# Editing a nanobody against a heme-degrading domain-containing protein

A leucine near the end of the target chain sits amid a cluster of nonpolar nanobody side chains. It belongs to a helix of a heme-degrading domain-containing protein from Bacillota.

Target sequence, possibly a single domain: MDKTKLLEQEQTLQFEAFTHATGLDIALRIIAKVKERAKKTVGIRIVHNDLLILHYLMDGRGESPWLNRKEKTVMDSGHSSLHTFLYAEEVPEFKAWESNPEYAVCGGGFPIIENGEVTGVICVSGLDHLEDHNLIVESIGEVLLQTA

Starting nanobody: QVQLQESGGGLVQAGGSLRLSCTTSGFDLSTIVMSWFRQAPGEEREFVGAIFGFSDYTYYADSVKGRFTISRDNAKNTFYLQMNSLKTEDTAVYYCAALGVSVNSSGNPKRVFYWGQGTQVTVSS

Structure prediction before any mutation:
């Protein structure tokens, strides 16, 4: 993934207004993609304006710290958790997070951006970290296309 | 400035095929979401399908799945909509659209859709 192209994703995949219904729609799209593509299952966590609006574990998933770690990574960086992975050699804080169990320097967390402001996060955990990331951004894109 | 130009519309008999093209300028095709929409007279514009530039992921409306295919040629800055097994209900003006960002002189980026002018597709029985 080109590092600068990841930043362009964040600029493109923004909302005018994010609602709890938007969050549910995104989660259902993620679940559908996982069922179609993968032998594994995922957990999904969505936080908006400091409110946990969805925390869903597909059948067979147990408790895992990864969803919370991805949330913290996105909220503290202001970027996707994949961004922190790609920029870790250039940003000392991201590099330090690689050895800190509170963070997840890998894909699977994506900021909810409303009119240029980060207002929350969508997290997925359970597949390869690039696949976790792609599940989120593809599902956001579908929702934005339907509201065009 | 960014531009989108559709071509390839026309009249075709039901069961036939047609390929639309969308030539773009001012976009990095590897980062944007390119899409096709359509609008029949008296109806709201409806989503047809999209290709995600960052992954080549394609997504289609249920009404066209299995009949329509979206592809791109980055060297030509062009996206295509291949329409097979056309039905009379596919008659519409087809628009290509790009999900992108507009940055004004104050530096405030904003999510926008860029739209082409549309091309007429008419499917006769």
């Amino acid at each position: 993934m080109d590092k600068t192209k990841l930043l362009e994703q964040e600029q493109t995949l923004q909302f005018e207004a994010f609602t709890h219904a938007t969050g549910l729609d995104i989660a259902l799209r993620i679940i559908a993609k996982v069922k179609e593509r993968a032998k594994k299952t995922v957990g999904i966590r969505i936080v908006h304006n400091d409110l946990l609006i969805l925390h869903y574990l597909m059948d067979g998933r147990g408790e895992s710290p990864w969803l919370n770690r991805k949330e913290k990574t996105v909220m503290d960086s202001g970027h996707s958790s994949l961004h922190t992975f790609l920029y870790a050699e250039e940003v000392p804080e991201f590099k330090a997070w690689e050895s800190n169990p509170e963070y997840a320097v890998c894909g699977g967390g994506f900021p909810i951006i409303e009119n240029g402001e980060v207002t929350g996060v969508i997290c997925v955990s359970g597949l390869d970290h690039l696949e976790d990331h792609n599940l989120i951004v593809e599902s956001i894109g579908e929702v934005l296309l339907q509201t065009a | 400035q960014v531009q989108l130009q559709e071509s390839g519309g026309g009249l075709v008999q039901a069961g036939g095929s047609l390929r639309l093209s969308c030539t773009t300028s001012g976009f990095d095709l590897s980062t944007i979401v390119m899409s096709w929409f359509r609008q029949a007279p008296g109806e709201e514009r409806e989503f047809v399908g999209a290709i995600f530039g960052f992954s080549d992921y394609t997504y289609y409306a249920d009404s066209v799945k299995g009949r329509f295919t979206i592809s791109r040629d980055n060297a030509k800055n062009t996206f295509y909509l291949q329409m097979n097994s056309l039905k009379t209900e596919d008659t519409a003006v087809y628009y290509c659209a790009a999900l992108g960002v507009s940055v004004n002189s104050s530096g405030n980026p904003k999510r926008v859709f860029y739209w082409g002018q549309g091309t007429q597709v008419t499917v006769s029985s």

That leucine is target L145, and the binder surrounds it with V33, F47, A50, F52 and F113. Residues belong to the binder unless marked as the target's, and numbering is sequential along each chain, with no antibody scheme. All structures and binding effects here come from computation, not measurement. Each trial edits the reference, meaning the best design so far.

## Y59E

With Y59E, is binding tightened or loosened?

Prediction: Greatly loosened, by the look of it. In CDR2, Y59 hydrogen-bonds to target R29 and Q146 and rests against target E142. The variant has no reliable pose, but glutamate plausibly gives up that packing and brings one acid beside another.

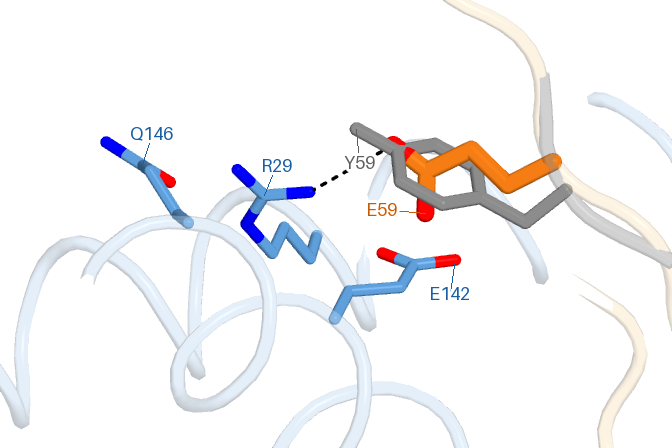
Y59E beside target R29, E142 and Q146, with the old side chain gray, the new one orange and target residues blue. In every panel, a dashed line is a polar contact in that particular model; the description keeps to bonds found in a majority of the models.

## F54W, Y57L and R111F

Do F54W, Y57L and R111F help or hurt?

Prediction: They hurt badly. F54 touches target Q9 and V137, Y57 hydrogen-bonds to target K33 and E142, and R111 forms a salt bridge with target E16. Leucine and phenylalanine cannot supply those polar links, though no single edit can be blamed and the bound arrangement is uncertain.

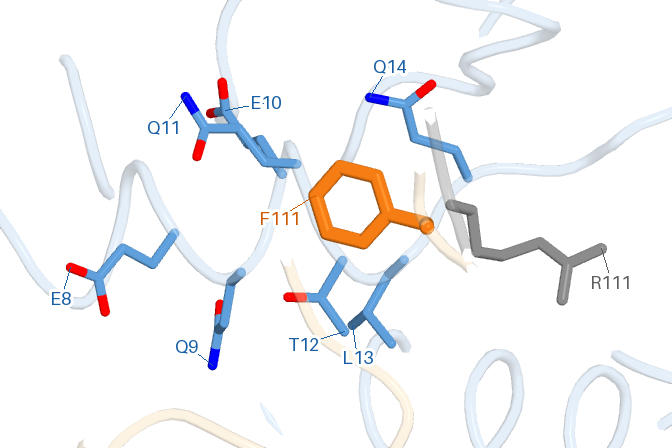
R111F laid onto the reference pose, beside target residues E8 through Q14.

## T31I

If we introduce T31I, should we expect the binder to improve?

Prediction: No, expect a steep decline. T31 in CDR1 lies against target K5 and E8, hydrogen-bonding to the latter. The variant cannot be placed reliably; a larger, nonpolar side chain may fit poorly between these charged neighbours.

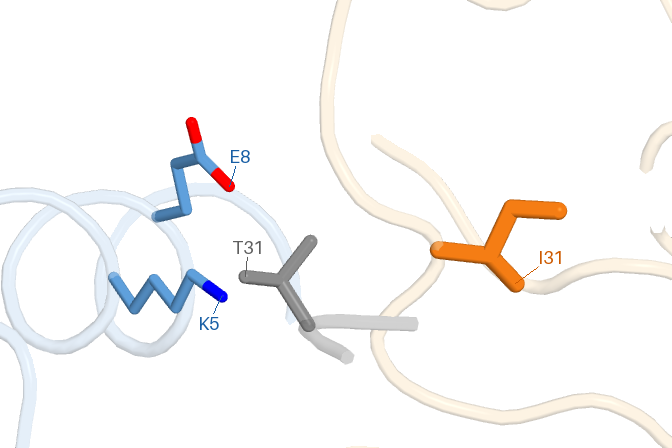
T31I laid onto the reference pose, with target K5 and E8.

## Y59E, L99M and R111N

Up, down or flat: how do Y59E, L99M and R111N affect binding?

Prediction: Far down. In CDR3, L99 contacts target T12 and L144, while R111 reaches target E16 and the backbone of target Q14. No dependable complex emerges. Y59E is already very damaging alone, so the cost of the other edits is unknown.

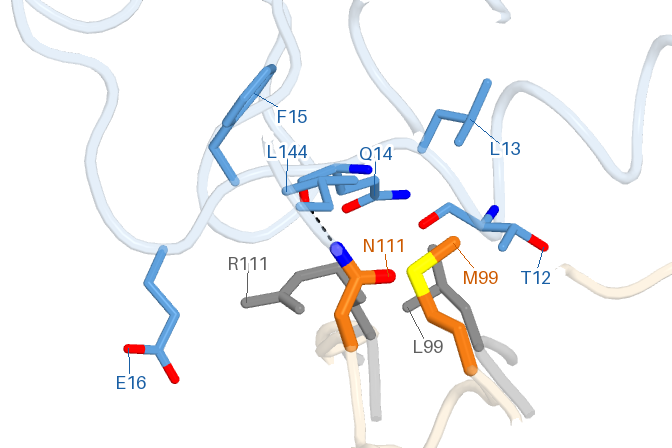
R111N and L99M near target T12, Q14, E16 and L144.

## S55E

Does S55E tighten or loosen binding?

Prediction: It appears to loosen it. S55 in CDR2 only grazes target E138. Glutamate gains a hydrogen bond to target N134, and P109 picks up contact with target G116. However, the new acid presses against target E138, and repulsion probably outweighs those gains.

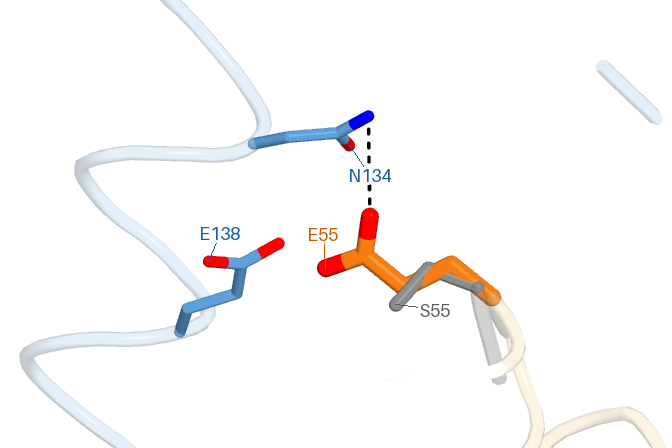
S55E with target N134 and E138.

## L99V

Does L99V help or hurt?

Prediction: It hurts a great deal. Valine is nonpolar like leucine but shorter, so it may fail to span target T12 and L144. Without a trustworthy pose, that remains an inference.

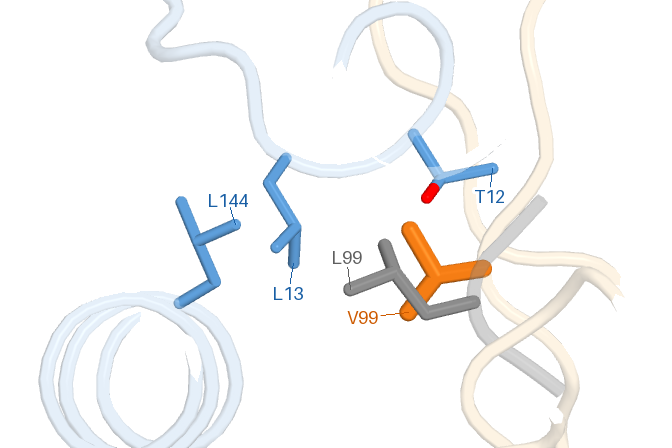
L99V with target T12, L13 and L144.

## Y57T

Should we expect Y57T to improve the binder?

Prediction: No, expect a large decline. The CDR2 tyrosine's hydrogen bonds to target K33 and E142 disappear, and F52 loses contact with target L145. T57 and S55 both gain hydrogen bonds to target E138, apparently a poor exchange. Threonine keeps a hydroxyl but lacks tyrosine's reach.

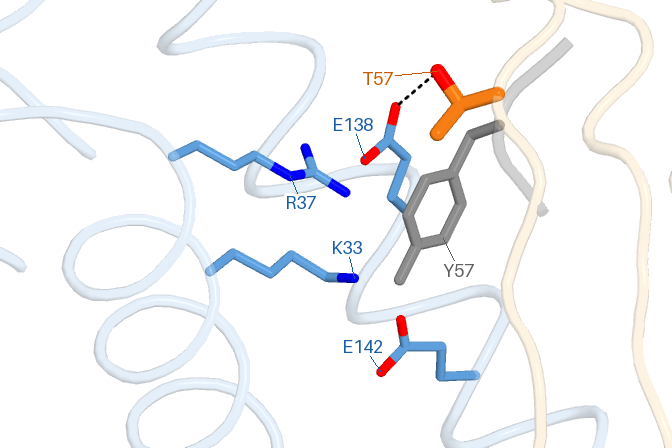
Y57T with target K33, R37, E138 and E142.

## T31S, F54H and Y57E

Do T31S, F54H and Y57E send binding up or down, or leave it flat?

Prediction: Sharply down. The variant finds no convincing placement. Serine removes a methyl group near target K5 and E8, histidine offers target V137 a more polar ring, and glutamate would face the acidic target E138 and E142. Any of these could contribute.

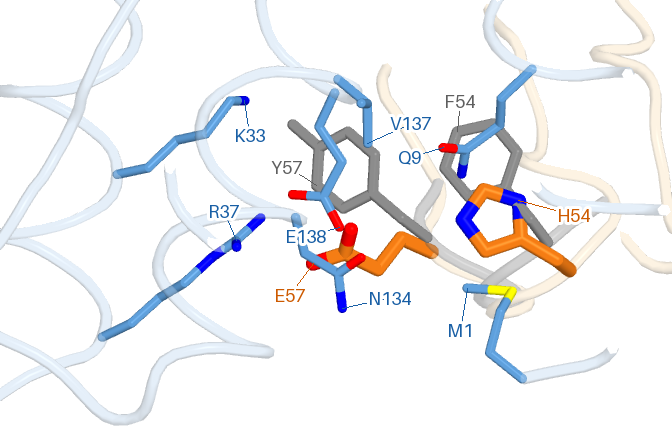
F54H and Y57E laid onto the reference pose, near target Q9, K33, V137 and E138.

## Y57Q, L99V and V101Q

With Y57Q, L99V and V101Q, is binding tightened or loosened?

Prediction: Much loosened, it seems. The edits replace the ring on target E138, shorten the side chain on target L144 and lengthen the one on target Q11 and T12. The new contacts are unresolved, and L99V alone could account for the decline.

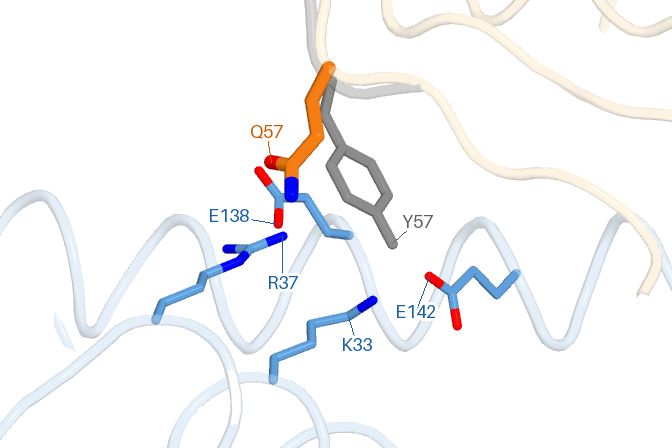
Y57Q laid onto the reference pose, with target K33, R37, E138 and E142.

## V101T

Does V101T help or hurt?

Prediction: It helps, and V101T enters the reference. Both side chains sit against target Q11 and T12, so the contacts do not explain the gain. Threonine keeps valine's branched shape at this CDR3 position, and its hydroxyl may better suit these polar neighbours.

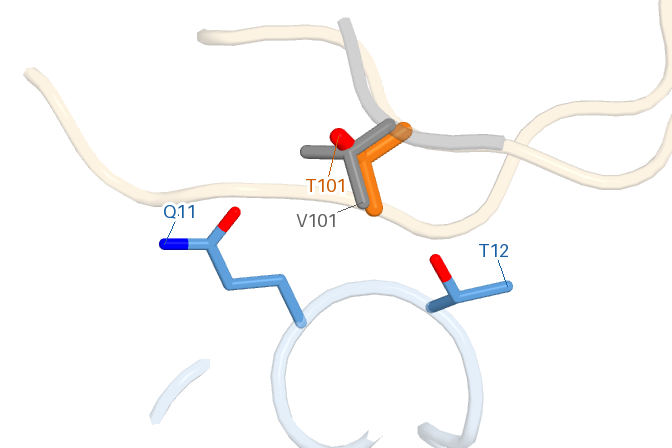
V101T with target Q11 and T12.

## L99V alongside T101

If we introduce L99V into this reference, should we expect improvement?

Prediction: No, expect another large drop. V99 still touches target T12 but no longer reaches target L144, and T101 also loses contact with target T12. This supports the idea that leucine's length matters here.

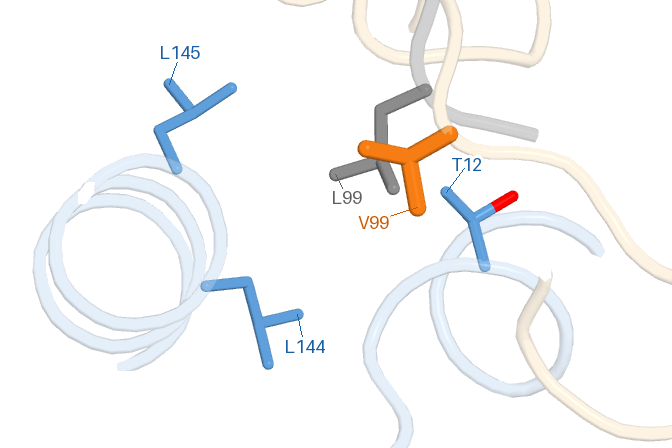
L99V with target T12, L144 and L145.

## F54N, G100D and T101R

Up, down or flat: what do F54N, G100D and T101R do to binding?

Prediction: Far down. Asparagine removes the ring on target Q9, aspartate adds a charged side chain where G100 skims target T12, and arginine adds bulk beside target Q11. Lost packing and crowding are both possible, but no credible pose distinguishes them.

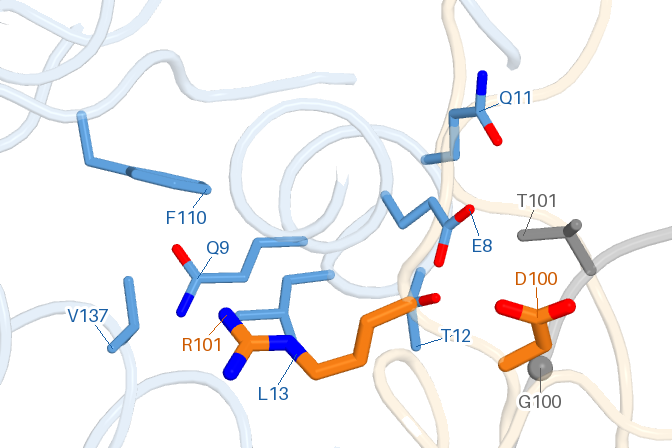
T101R and G100D laid onto the reference pose, near target E8, Q9, Q11, T12 and L13.

## P109T

With P109T, is binding tightened or loosened?

Prediction: Seemingly neither. P109 in CDR3 just brushes target Q14, whereas threonine settles against target Q11. That contact brings no evident benefit, so the reference keeps proline.

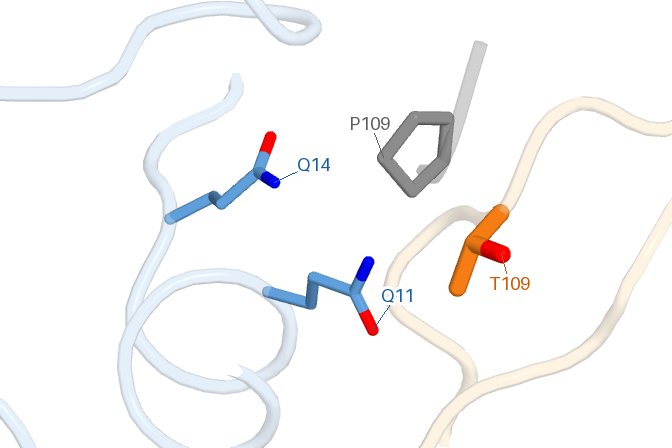
P109T with target Q11 and Q14.

## V33I

Does V33I help or hurt?

Prediction: It helps, and V33I joins V101T in the reference. This CDR1 position touches target L145 before and after, and isoleucine's extra carbon probably fills the space more snugly. T31 also gains a backbone hydrogen bond to target T12.

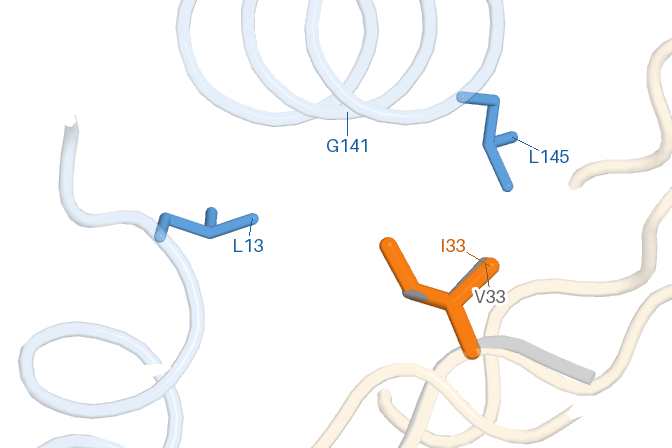
V33I with target L13, G141 and L145.

## Y57T, R111Y and F113I

Should we expect improvement from Y57T, R111Y and F113I?

Prediction: No, expect a severe decline. R111Y removes the charge that pairs with target E16, and F113I removes the ring against target L145 and A148. The binding geometry is uncertain, and since Y57T is very costly alone, the other edits cannot be judged separately.

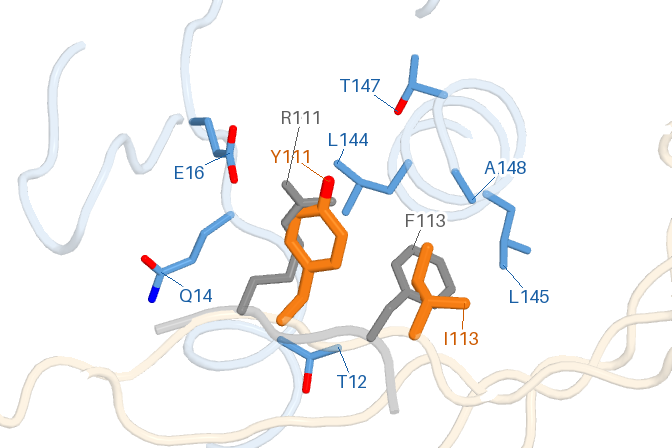
R111Y and F113I near target Q14, E16, L144, L145 and A148.

## A50Y

Is binding up, down or flat with A50Y?

Prediction: Steeply down. A50 in CDR2 meets target L145 with only a methyl group, alongside F47 and F52. Tyrosine likely overfills this space, although there is no reliable complex to confirm a clash.

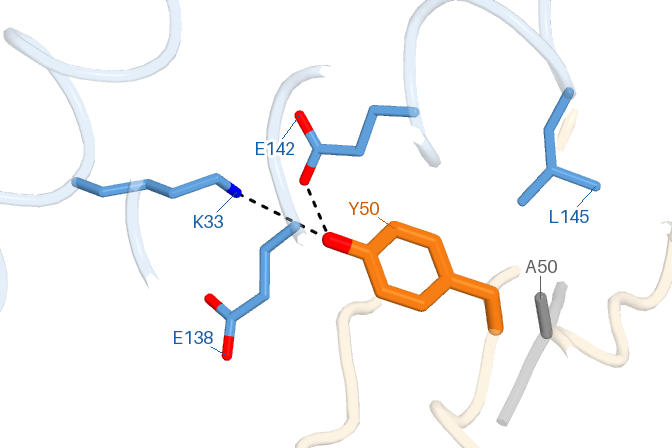
A50Y with target K33, E138, E142 and L145.

## F54Y

Does F54Y tighten or loosen binding?

Prediction: Apparently neither, and the reference keeps F54. This CDR2 ring currently lies against target Q9 and L13. Tyrosine retains only the first contact, and T31 loses its backbone hydrogen bond to target T12. Those losses seem either cheap or offset.

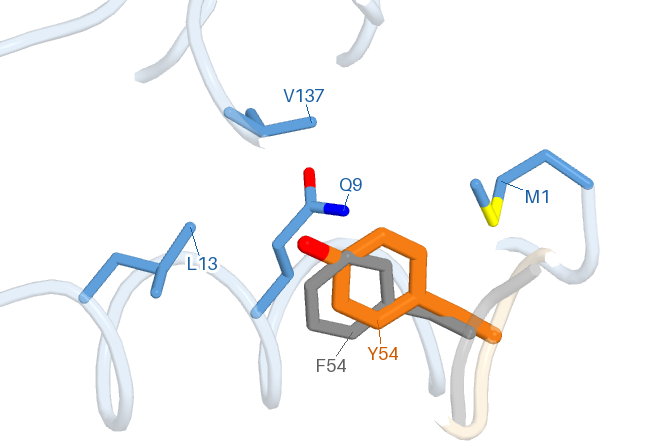
F54Y with target M1, Q9, L13 and V137.

## S30D, F54W and P109L

Do S30D, F54W and P109L help or hurt?

Prediction: They help, and all enter the reference. In CDR1, D30 turns serine's hydrogen bond with target K5 into a salt bridge. W54 keeps target Q9 and L13 and extends to target T12, while L109 touches target Q11, as proline does by this stage. T31 loses its backbone hydrogen bond to target T12, and T101 its packing there. Charge pairing and the broader ring may explain the gain, but no edit is isolated.

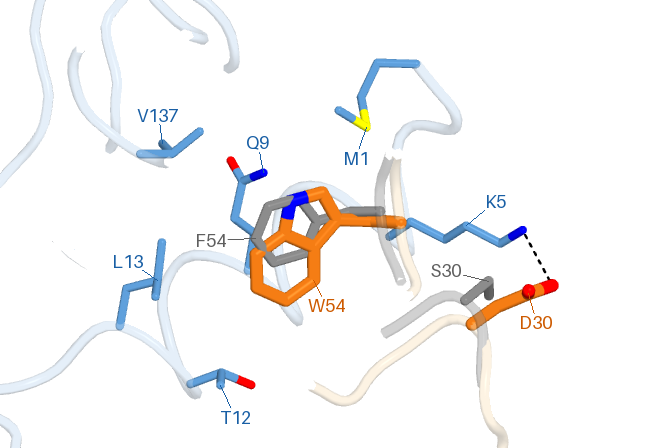
F54W and S30D near target K5, Q9, T12 and L13.

## The design with S30D, V33I, F54W, V101T and P109L

Which design comes out best overall?

The one carrying these five edits, which is predicted to bind far better than the start and has a confidently modelled interface.

Final nanobody: QVQLQESGGGLVQAGGSLRLSCTTSGFDLDTIIMSWFRQAPGEEREFVGAIFGWSDYTYYADSVKGRFTISRDNAKNTFYLQMNSLKTEDTAVYYCAALGTSVNSSGNLKRVFYWGQGTQVTVSS

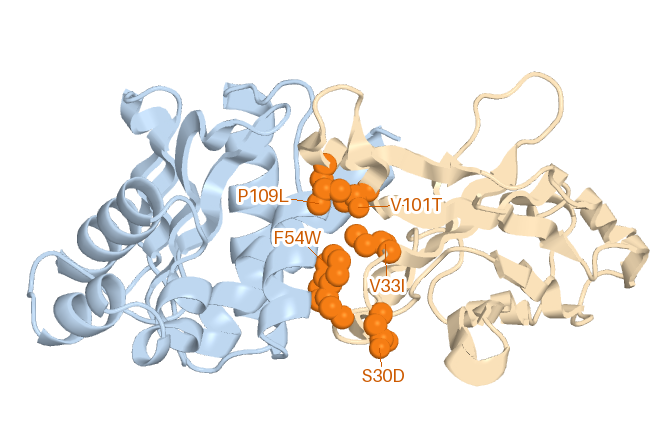
The final complex, with the target pale blue, the binder pale orange and side chains that differ from the start as orange spheres.

## What does this target want from a binder?

The predictions favor a closely fitted nonpolar cradle for target L145, built from I33, F47, A50, F52 and F113, with L99 reaching target L144. Size appears decisive: isoleucine outperforms valine at 33, while tyrosine at 50 and valine at 99 fare very poorly.

Around that core, they favor long side chains with polar tips. Y57 reaches target K33 and E142, and Y59 reaches target R29 and Q146. R111 pairs with target E16, though it is changed only in combination.

Along the target's first helix, they favor an aromatic ring at 54 and threonine at 31 and 101. T31 finishes without its hydrogen bond to target E8, so its small size may matter more than that bond. D30, W54 and L109 are supported only as a set, and position 109 looks tolerant.

The predictions argue against glutamate at 55 or 59, beside the target's acidic E138 and E142, and against trading Y57 for a short residue, even one that makes a new hydrogen bond.